# Mutating a nanobody against 5-methylcytosine-specific restriction enzyme B

The target is bacterial 5-methylcytosine-specific restriction enzyme B, or possibly one domain of it: MKLEELSEILKDKYQNAPKNERVVNIHIFGIEYGEIIKKNNYKVSQIIKLAEMKKSYTVELSKGIKLSQFAKLKSSTR

The starting nanobody, numbered sequentially along its chain: DVQLQASGGGSVQAGGSLRLSCVASQNLEDYFQVGWYRQVPGSQRERVALIVDGEPYYAGSVEGRFTISRDNAKNSIYLQMNNLKPEDSAVYYCRAQDDDDYWGQGTQVTVSS

All structures and binding changes here are computed predictions, and none has been confirmed by measurement.

## Step 1: Asp99Ser

Asp99Ser, in CDR3, makes the nanobody less likely to bind, by the model. Aspartate hydrogen-bonds to the side chain and backbone of the target's Ser56. With serine, the complex has no reliable placement, suggesting that those bonds help anchor the starting design, which remains the baseline.

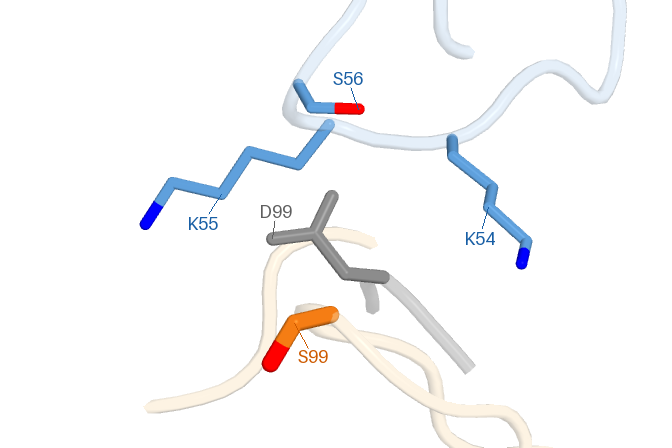
Asp99Ser near the target's Lys54, Lys55 and Ser56, with the old side chain gray, the new one orange and target residues blue. The close-ups each come from a single predicted structure, whose polar contacts are dashed; the text follows the consensus of the predictions, so the two can differ.

## Step 2: Phe32Leu, Leu50Trp, Tyr57Phe and Asp99Glu

With these mutations across all three CDRs, the model finds binding far less likely. In the baseline, Phe32 rests against the target's Ser45, Ile48, Lys49, Lys54 and Lys55. The binder's Leu50 grazes the target, Tyr57 lies on the target's Glu4 and Leu50, and Asp99 holds Ser56. The mutant cannot be placed confidently, so the cause is unclear. We drop all four.

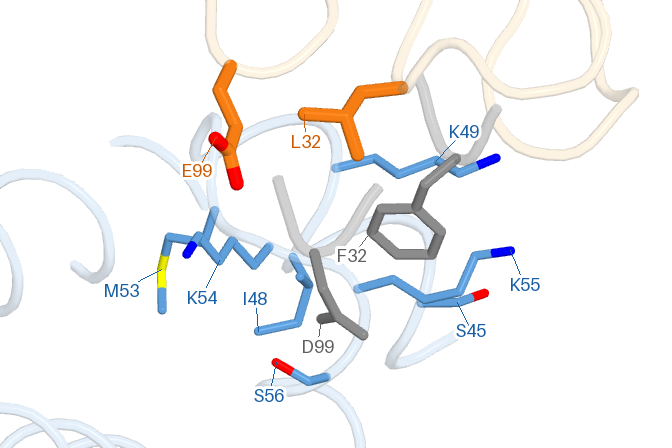
Phe32Leu and Asp99Glu, with target residues including Ile48, Lys49, Lys55 and Ser56.

## Step 3: Tyr31Asp and Gln33Val

Together, these CDR1 mutations make predicted binding more likely. Tyr31 had no stable contact, whereas aspartate forms a salt bridge with the target's Lys55. Valine packs against the target's Lys49, as glutamine did. Elsewhere, the binder's Gln97 gains a hydrogen bond to the Glu52 backbone, and Phe32 leaves Ser45, Ile48 and Lys49.

The new charge pair is a plausible explanation, though neither mutation is tested alone. Both enter the baseline.

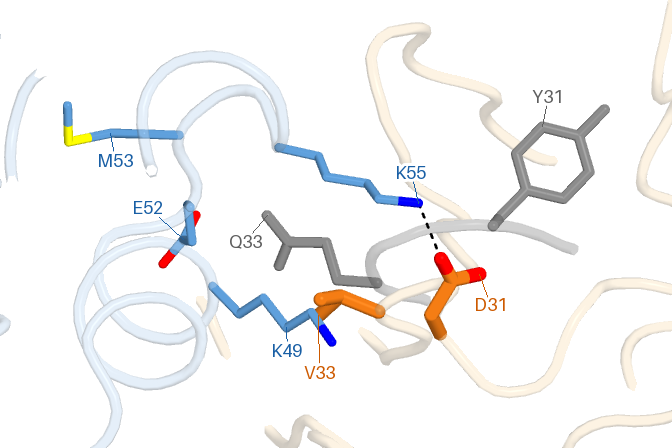
Tyr31Asp and Gln33Val beside the target's Lys49, Glu52, Met53 and Lys55.

## Step 4: Asp53Ser and Asp98Gln

This pair, in CDR2 and CDR3 respectively, is less likely to bind by the model. Asp53's salt bridge to the target's Lys49 becomes a hydrogen bond from serine. Position 98 goes from brushing the target's Lys54 and Lys55 to a backbone hydrogen bond with Lys55. Any benefit there seems too small to offset the lost charge, and neither mutation stays.

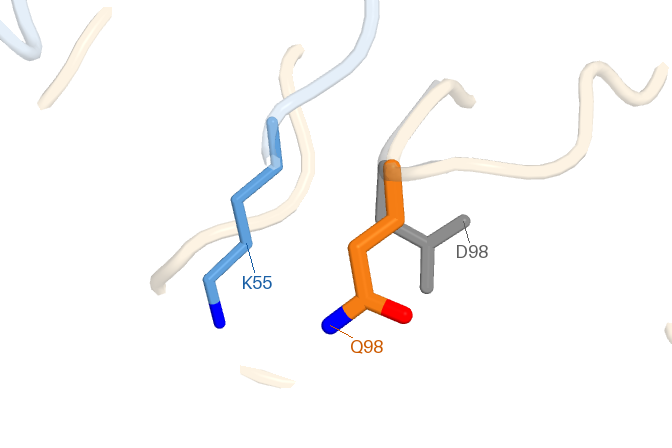
Asp98Gln next to the target's Lys55.

## Step 5: Asp53Ser

On its own, Asp53Ser lowers the modelled likelihood of binding. Again a hydrogen bond replaces the salt bridge to the target's Lys49. This positively charged lysine apparently prefers a carboxylate to a neutral hydroxyl, so the baseline keeps Asp53.

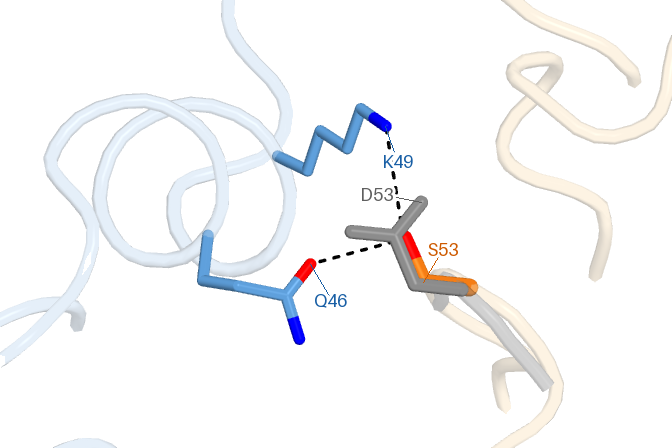
Asp53Ser with the target's Gln46 and Lys49.

## Step 6: Leu50Ile and Tyr57Trp

These CDR2 mutations leave the predicted chance of binding about the same. The binder's residue 50 trades a light touch on Glu52 for one on the target's Leu50. Tryptophan covers the target's Glu4 and Leu50 as tyrosine did, and the framework's Arg47 gains packing against Glu52. The larger ring brings no evident advantage, and the baseline stands.

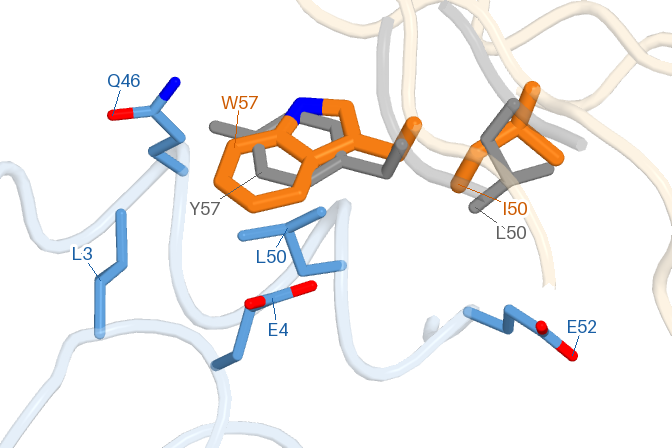
Leu50Ile and Tyr57Trp, with target residues including Glu4, Leu50 and Glu52.

## Step 7: Asp31Glu and Asp99Leu

The model rates this CDR1 and CDR3 combination far less likely to bind. Asp31 paired with the target's Lys55, while Asp99 hydrogen-bonded to the Lys55 backbone and to Ser56. Glutamate keeps the charge but lengthens the reach, and leucine's side chain cannot hydrogen-bond. Either could matter, but no dependable structure emerges. Both are discarded.

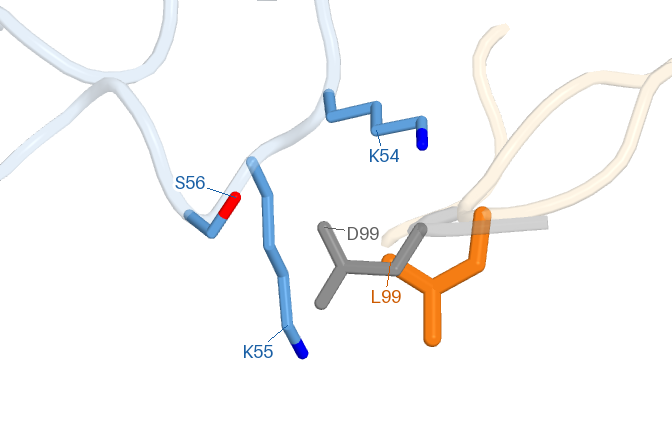
Asp99Leu near the target's Lys54, Lys55 and Ser56.

## Step 8: Gln97Leu

Gln97Leu, in CDR3, makes the design more likely to bind, by the model. Glutamine hydrogen-bonded to the backbone of the target's Glu52, and leucine packs against that residue instead. Even a charged residue has nonpolar carbons, and covering them may be worth more than an exposed hydrogen bond that competes with water. Leu97 joins the baseline.

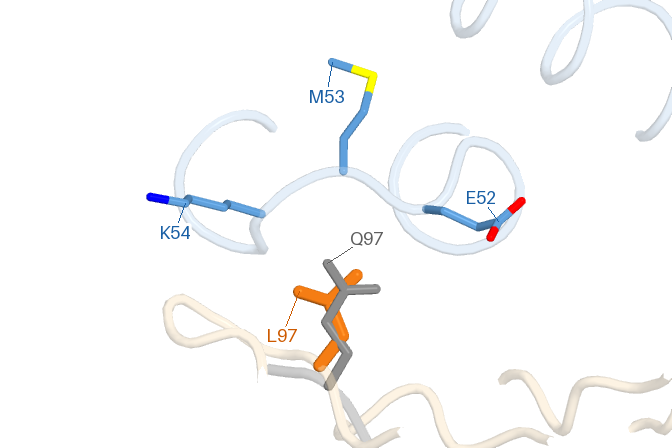
Gln97Leu against the target's Glu52, Met53 and Lys54.

## Step 9: Glu55Lys

Glu55Lys reverses a charge in CDR2, and the modelled likelihood of binding hardly moves. Neither side chain makes a lasting contact with the target, which probably explains the indifference. The baseline is unchanged.

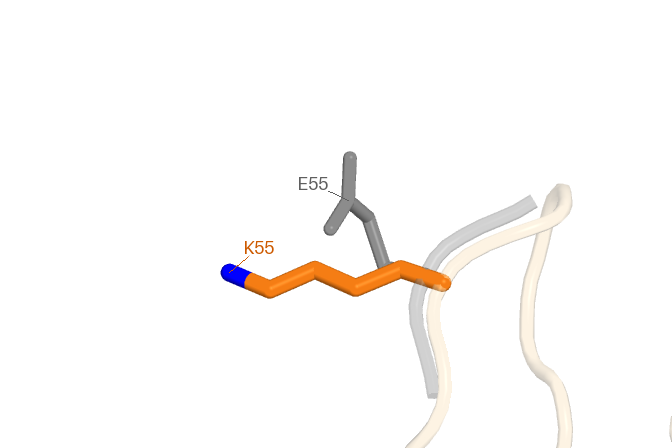
Glu55Lys, with no target residue close enough to draw.

## Step 10: Asp31Phe, Val33Gln, Val34Ile and Leu97Gln

Binding becomes far less likely in the model with these CDR1 and CDR3 mutations. Phe31 gives up the salt bridge to the target's Lys55, and Gln97 only skims the target's loop from Glu52 to Lys54. Gln33 still packs on Lys49 and adds a hydrogen bond to the Met53 backbone, while position 34 stays out of contact. The binder's Phe32 gains packing on Ile48, Lys49 and Lys54.

These new contacts apparently cannot compensate for undoing the changes adopted in steps 3 and 8. The set is dropped.

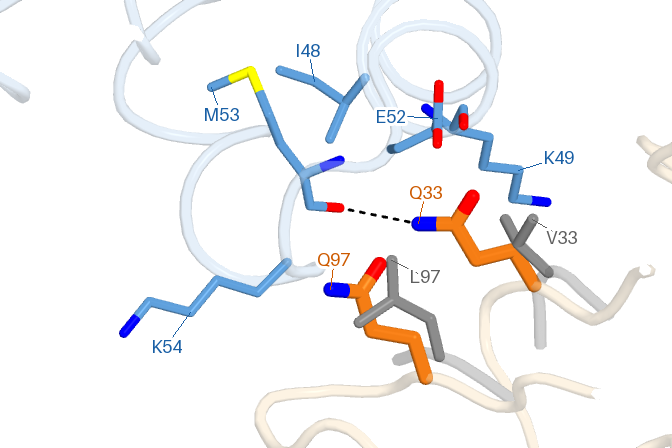
Val33Gln and Leu97Gln, with the target's Ile48, Lys49, Glu52, Met53 and Lys54.

## Step 11: Glu29Asp, Arg95Asp, Leu97Asp and Asp99Ala

This set, one mutation in CDR1 and the rest in CDR3, is predicted to be far less likely to bind. Glu29 had no steady contact, but Arg95 formed a salt bridge with the target's Glu52, Leu97 packed on it, and Asp99 held Ser56. Two new aspartates near a glutamate could repel it, though the model finds no convincing arrangement in which to check this. None is kept.

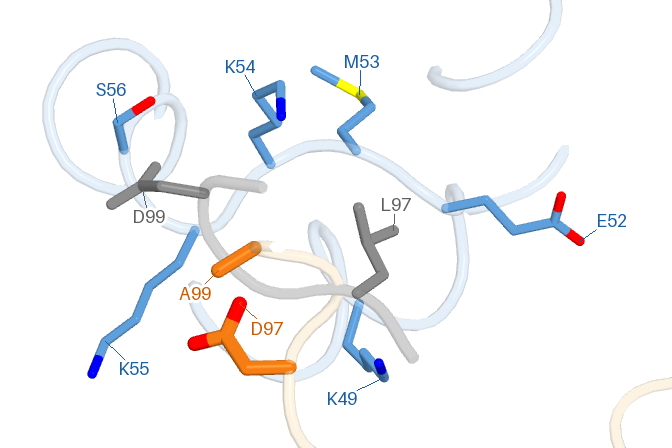
Leu97Asp and Asp99Ala, with target residues including Glu52, Lys54 and Ser56.

## Step 12: Arg95Met

By the model, Arg95Met alone makes binding far less likely. This CDR3 arginine formed a salt bridge with the target's Glu52, whereas methionine, long but neutral, finds no stable partner. The binder's Asp99 also stops packing on Ser56. Positive charge appears important here, and Arg95 stays.

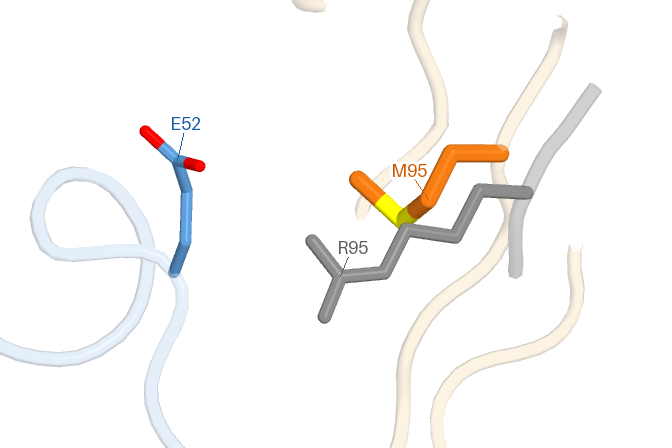
Arg95Met beside the target's Glu52.

## Step 13: Tyr57Phe

Tyr57Phe, in CDR2, is about as likely to bind as the baseline, by the model. Both rings lie on the target's Glu4 and Leu50, so the hydroxyl seems dispensable. With nothing gained, we retain tyrosine.

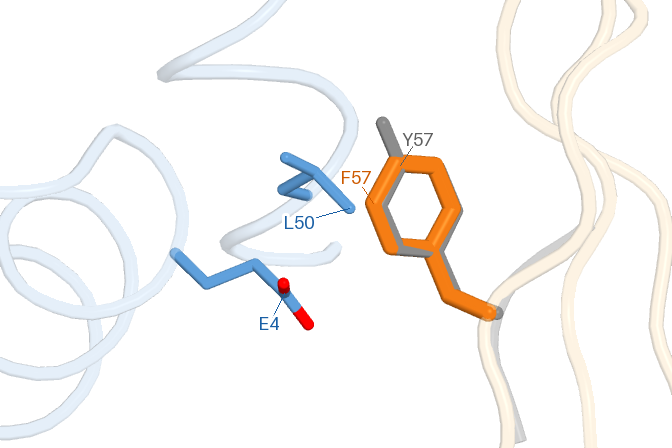
Tyr57Phe against the target's Glu4 and Leu50.

## Step 14: Asp30Asn, Glu55Lys, Asp98Ser and Asp99Ser

These mutations, spread over the three CDRs, raise the predicted likelihood of binding. The binder's positions 30 and 55 remain out of contact, and Ser98 preserves the backbone hydrogen bond with the target's Lys55. Ser99 loses aspartate's hold on Ser56 and only brushes the target's Lys54 and Lys55, while Leu97 gains packing on Lys54.

The contacts do not clearly explain the gain, and no single mutation can claim it. Asp99Ser was unfavorable in step 1, so its effect seems to depend on the surrounding sequence. All four enter the baseline.

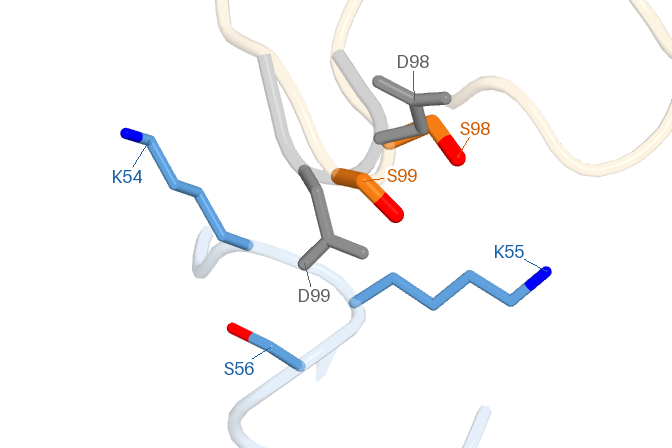
Asp98Ser and Asp99Ser near the target's Lys54, Lys55 and Ser56.

## Step 15: Arg95His

With Arg95His in CDR3, the model considers binding less likely. Histidine, shorter and mostly neutral, loses the salt bridge to the target's Glu52. A new bridge between the binder's Asp100 and the target's Lys54 apparently does not make up for it. Arginine remains.

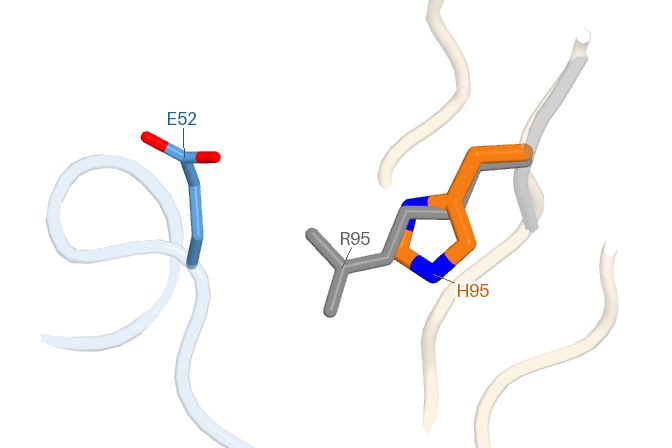
Arg95His beside the target's Glu52.

## Step 16: Leu97Tyr

Leu97Tyr, also in CDR3, reduces the predicted chance of binding. Tyrosine keeps leucine's packing on the target's Glu52 and Met53 and hydrogen-bonds to the Lys49 backbone, but loses Lys54. The binder's Arg47 swaps its salt bridge with Glu8 for a hydrogen bond to the target's Leu50 backbone, and the binder's own Leu50 stops packing on Glu52. The bulkier ring may be shifting the interface, and leucine stays.

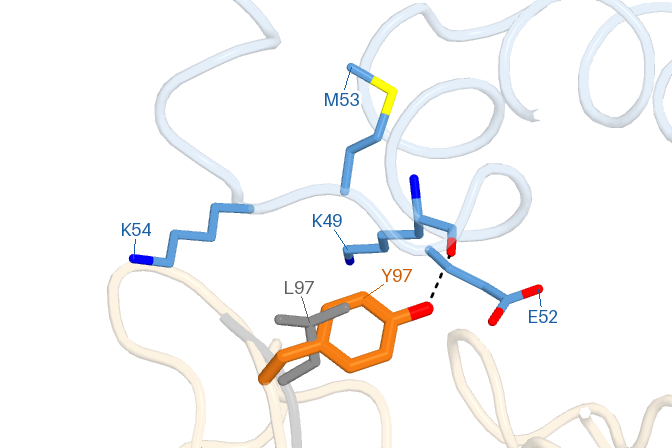
Leu97Tyr with the target's Lys49, Glu52, Met53 and Lys54.

## What the target wants

The best design comes from step 14 and carries Asp30Asn, Tyr31Asp, Gln33Val, Glu55Lys, Gln97Leu, Asp98Ser and Asp99Ser. By the model, it has a confident interface and is far more likely to bind than the start.

Its sequence is: DVQLQASGGGSVQAGGSLRLSCVASQNLENDFVVGWYRQVPGSQRERVALIVDGKPYYAGSVEGRFTISRDNAKNSIYLQMNNLKPEDSAVYYCRALSSDDYWGQGTQVTVSS

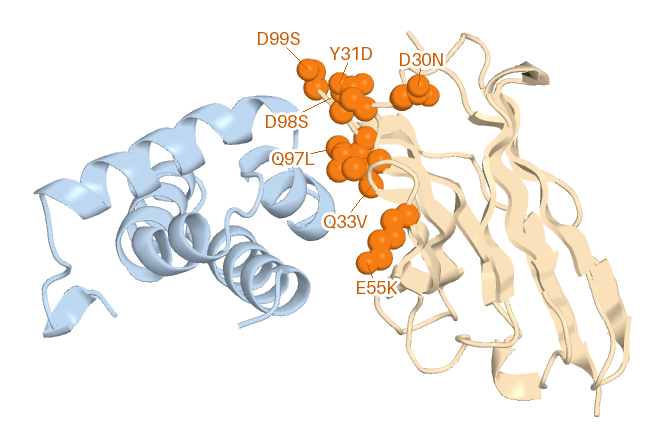
The final complex, with the target pale blue, the binder pale orange and side chains that differ from the start as orange spheres.

The predictions favor matching charges around the target's Glu52 loop and its neighboring helices. Arginine at binder position 95 pairs with Glu52, and aspartates at 53 and 31 pair with the target's Lys49 and Lys55, though the evidence for 31 comes only from combined mutations. In the framework, never mutated here, Tyr37 hydrogen-bonds to Glu52 and Arg47 bridges to Glu8 and Glu52.

For packing, the model prefers leucine at 97, lying along the target's Glu52, Met53 and Lys54, over glutamine or tyrosine. The binder's Val33 and Val52 cover Lys49, and any of the aromatic rings tried at 57 can cover the target's Glu4 and Leu50. Position 98 binds through its backbone, and the binder's position 55 tolerates either charge.

The predictions argue against neutralizing 53 or 95, and for caution at 99, where the only replacement that fared well was serine in the company of other changes. They also discourage trading a salt bridge or snug packing for an extra hydrogen bond.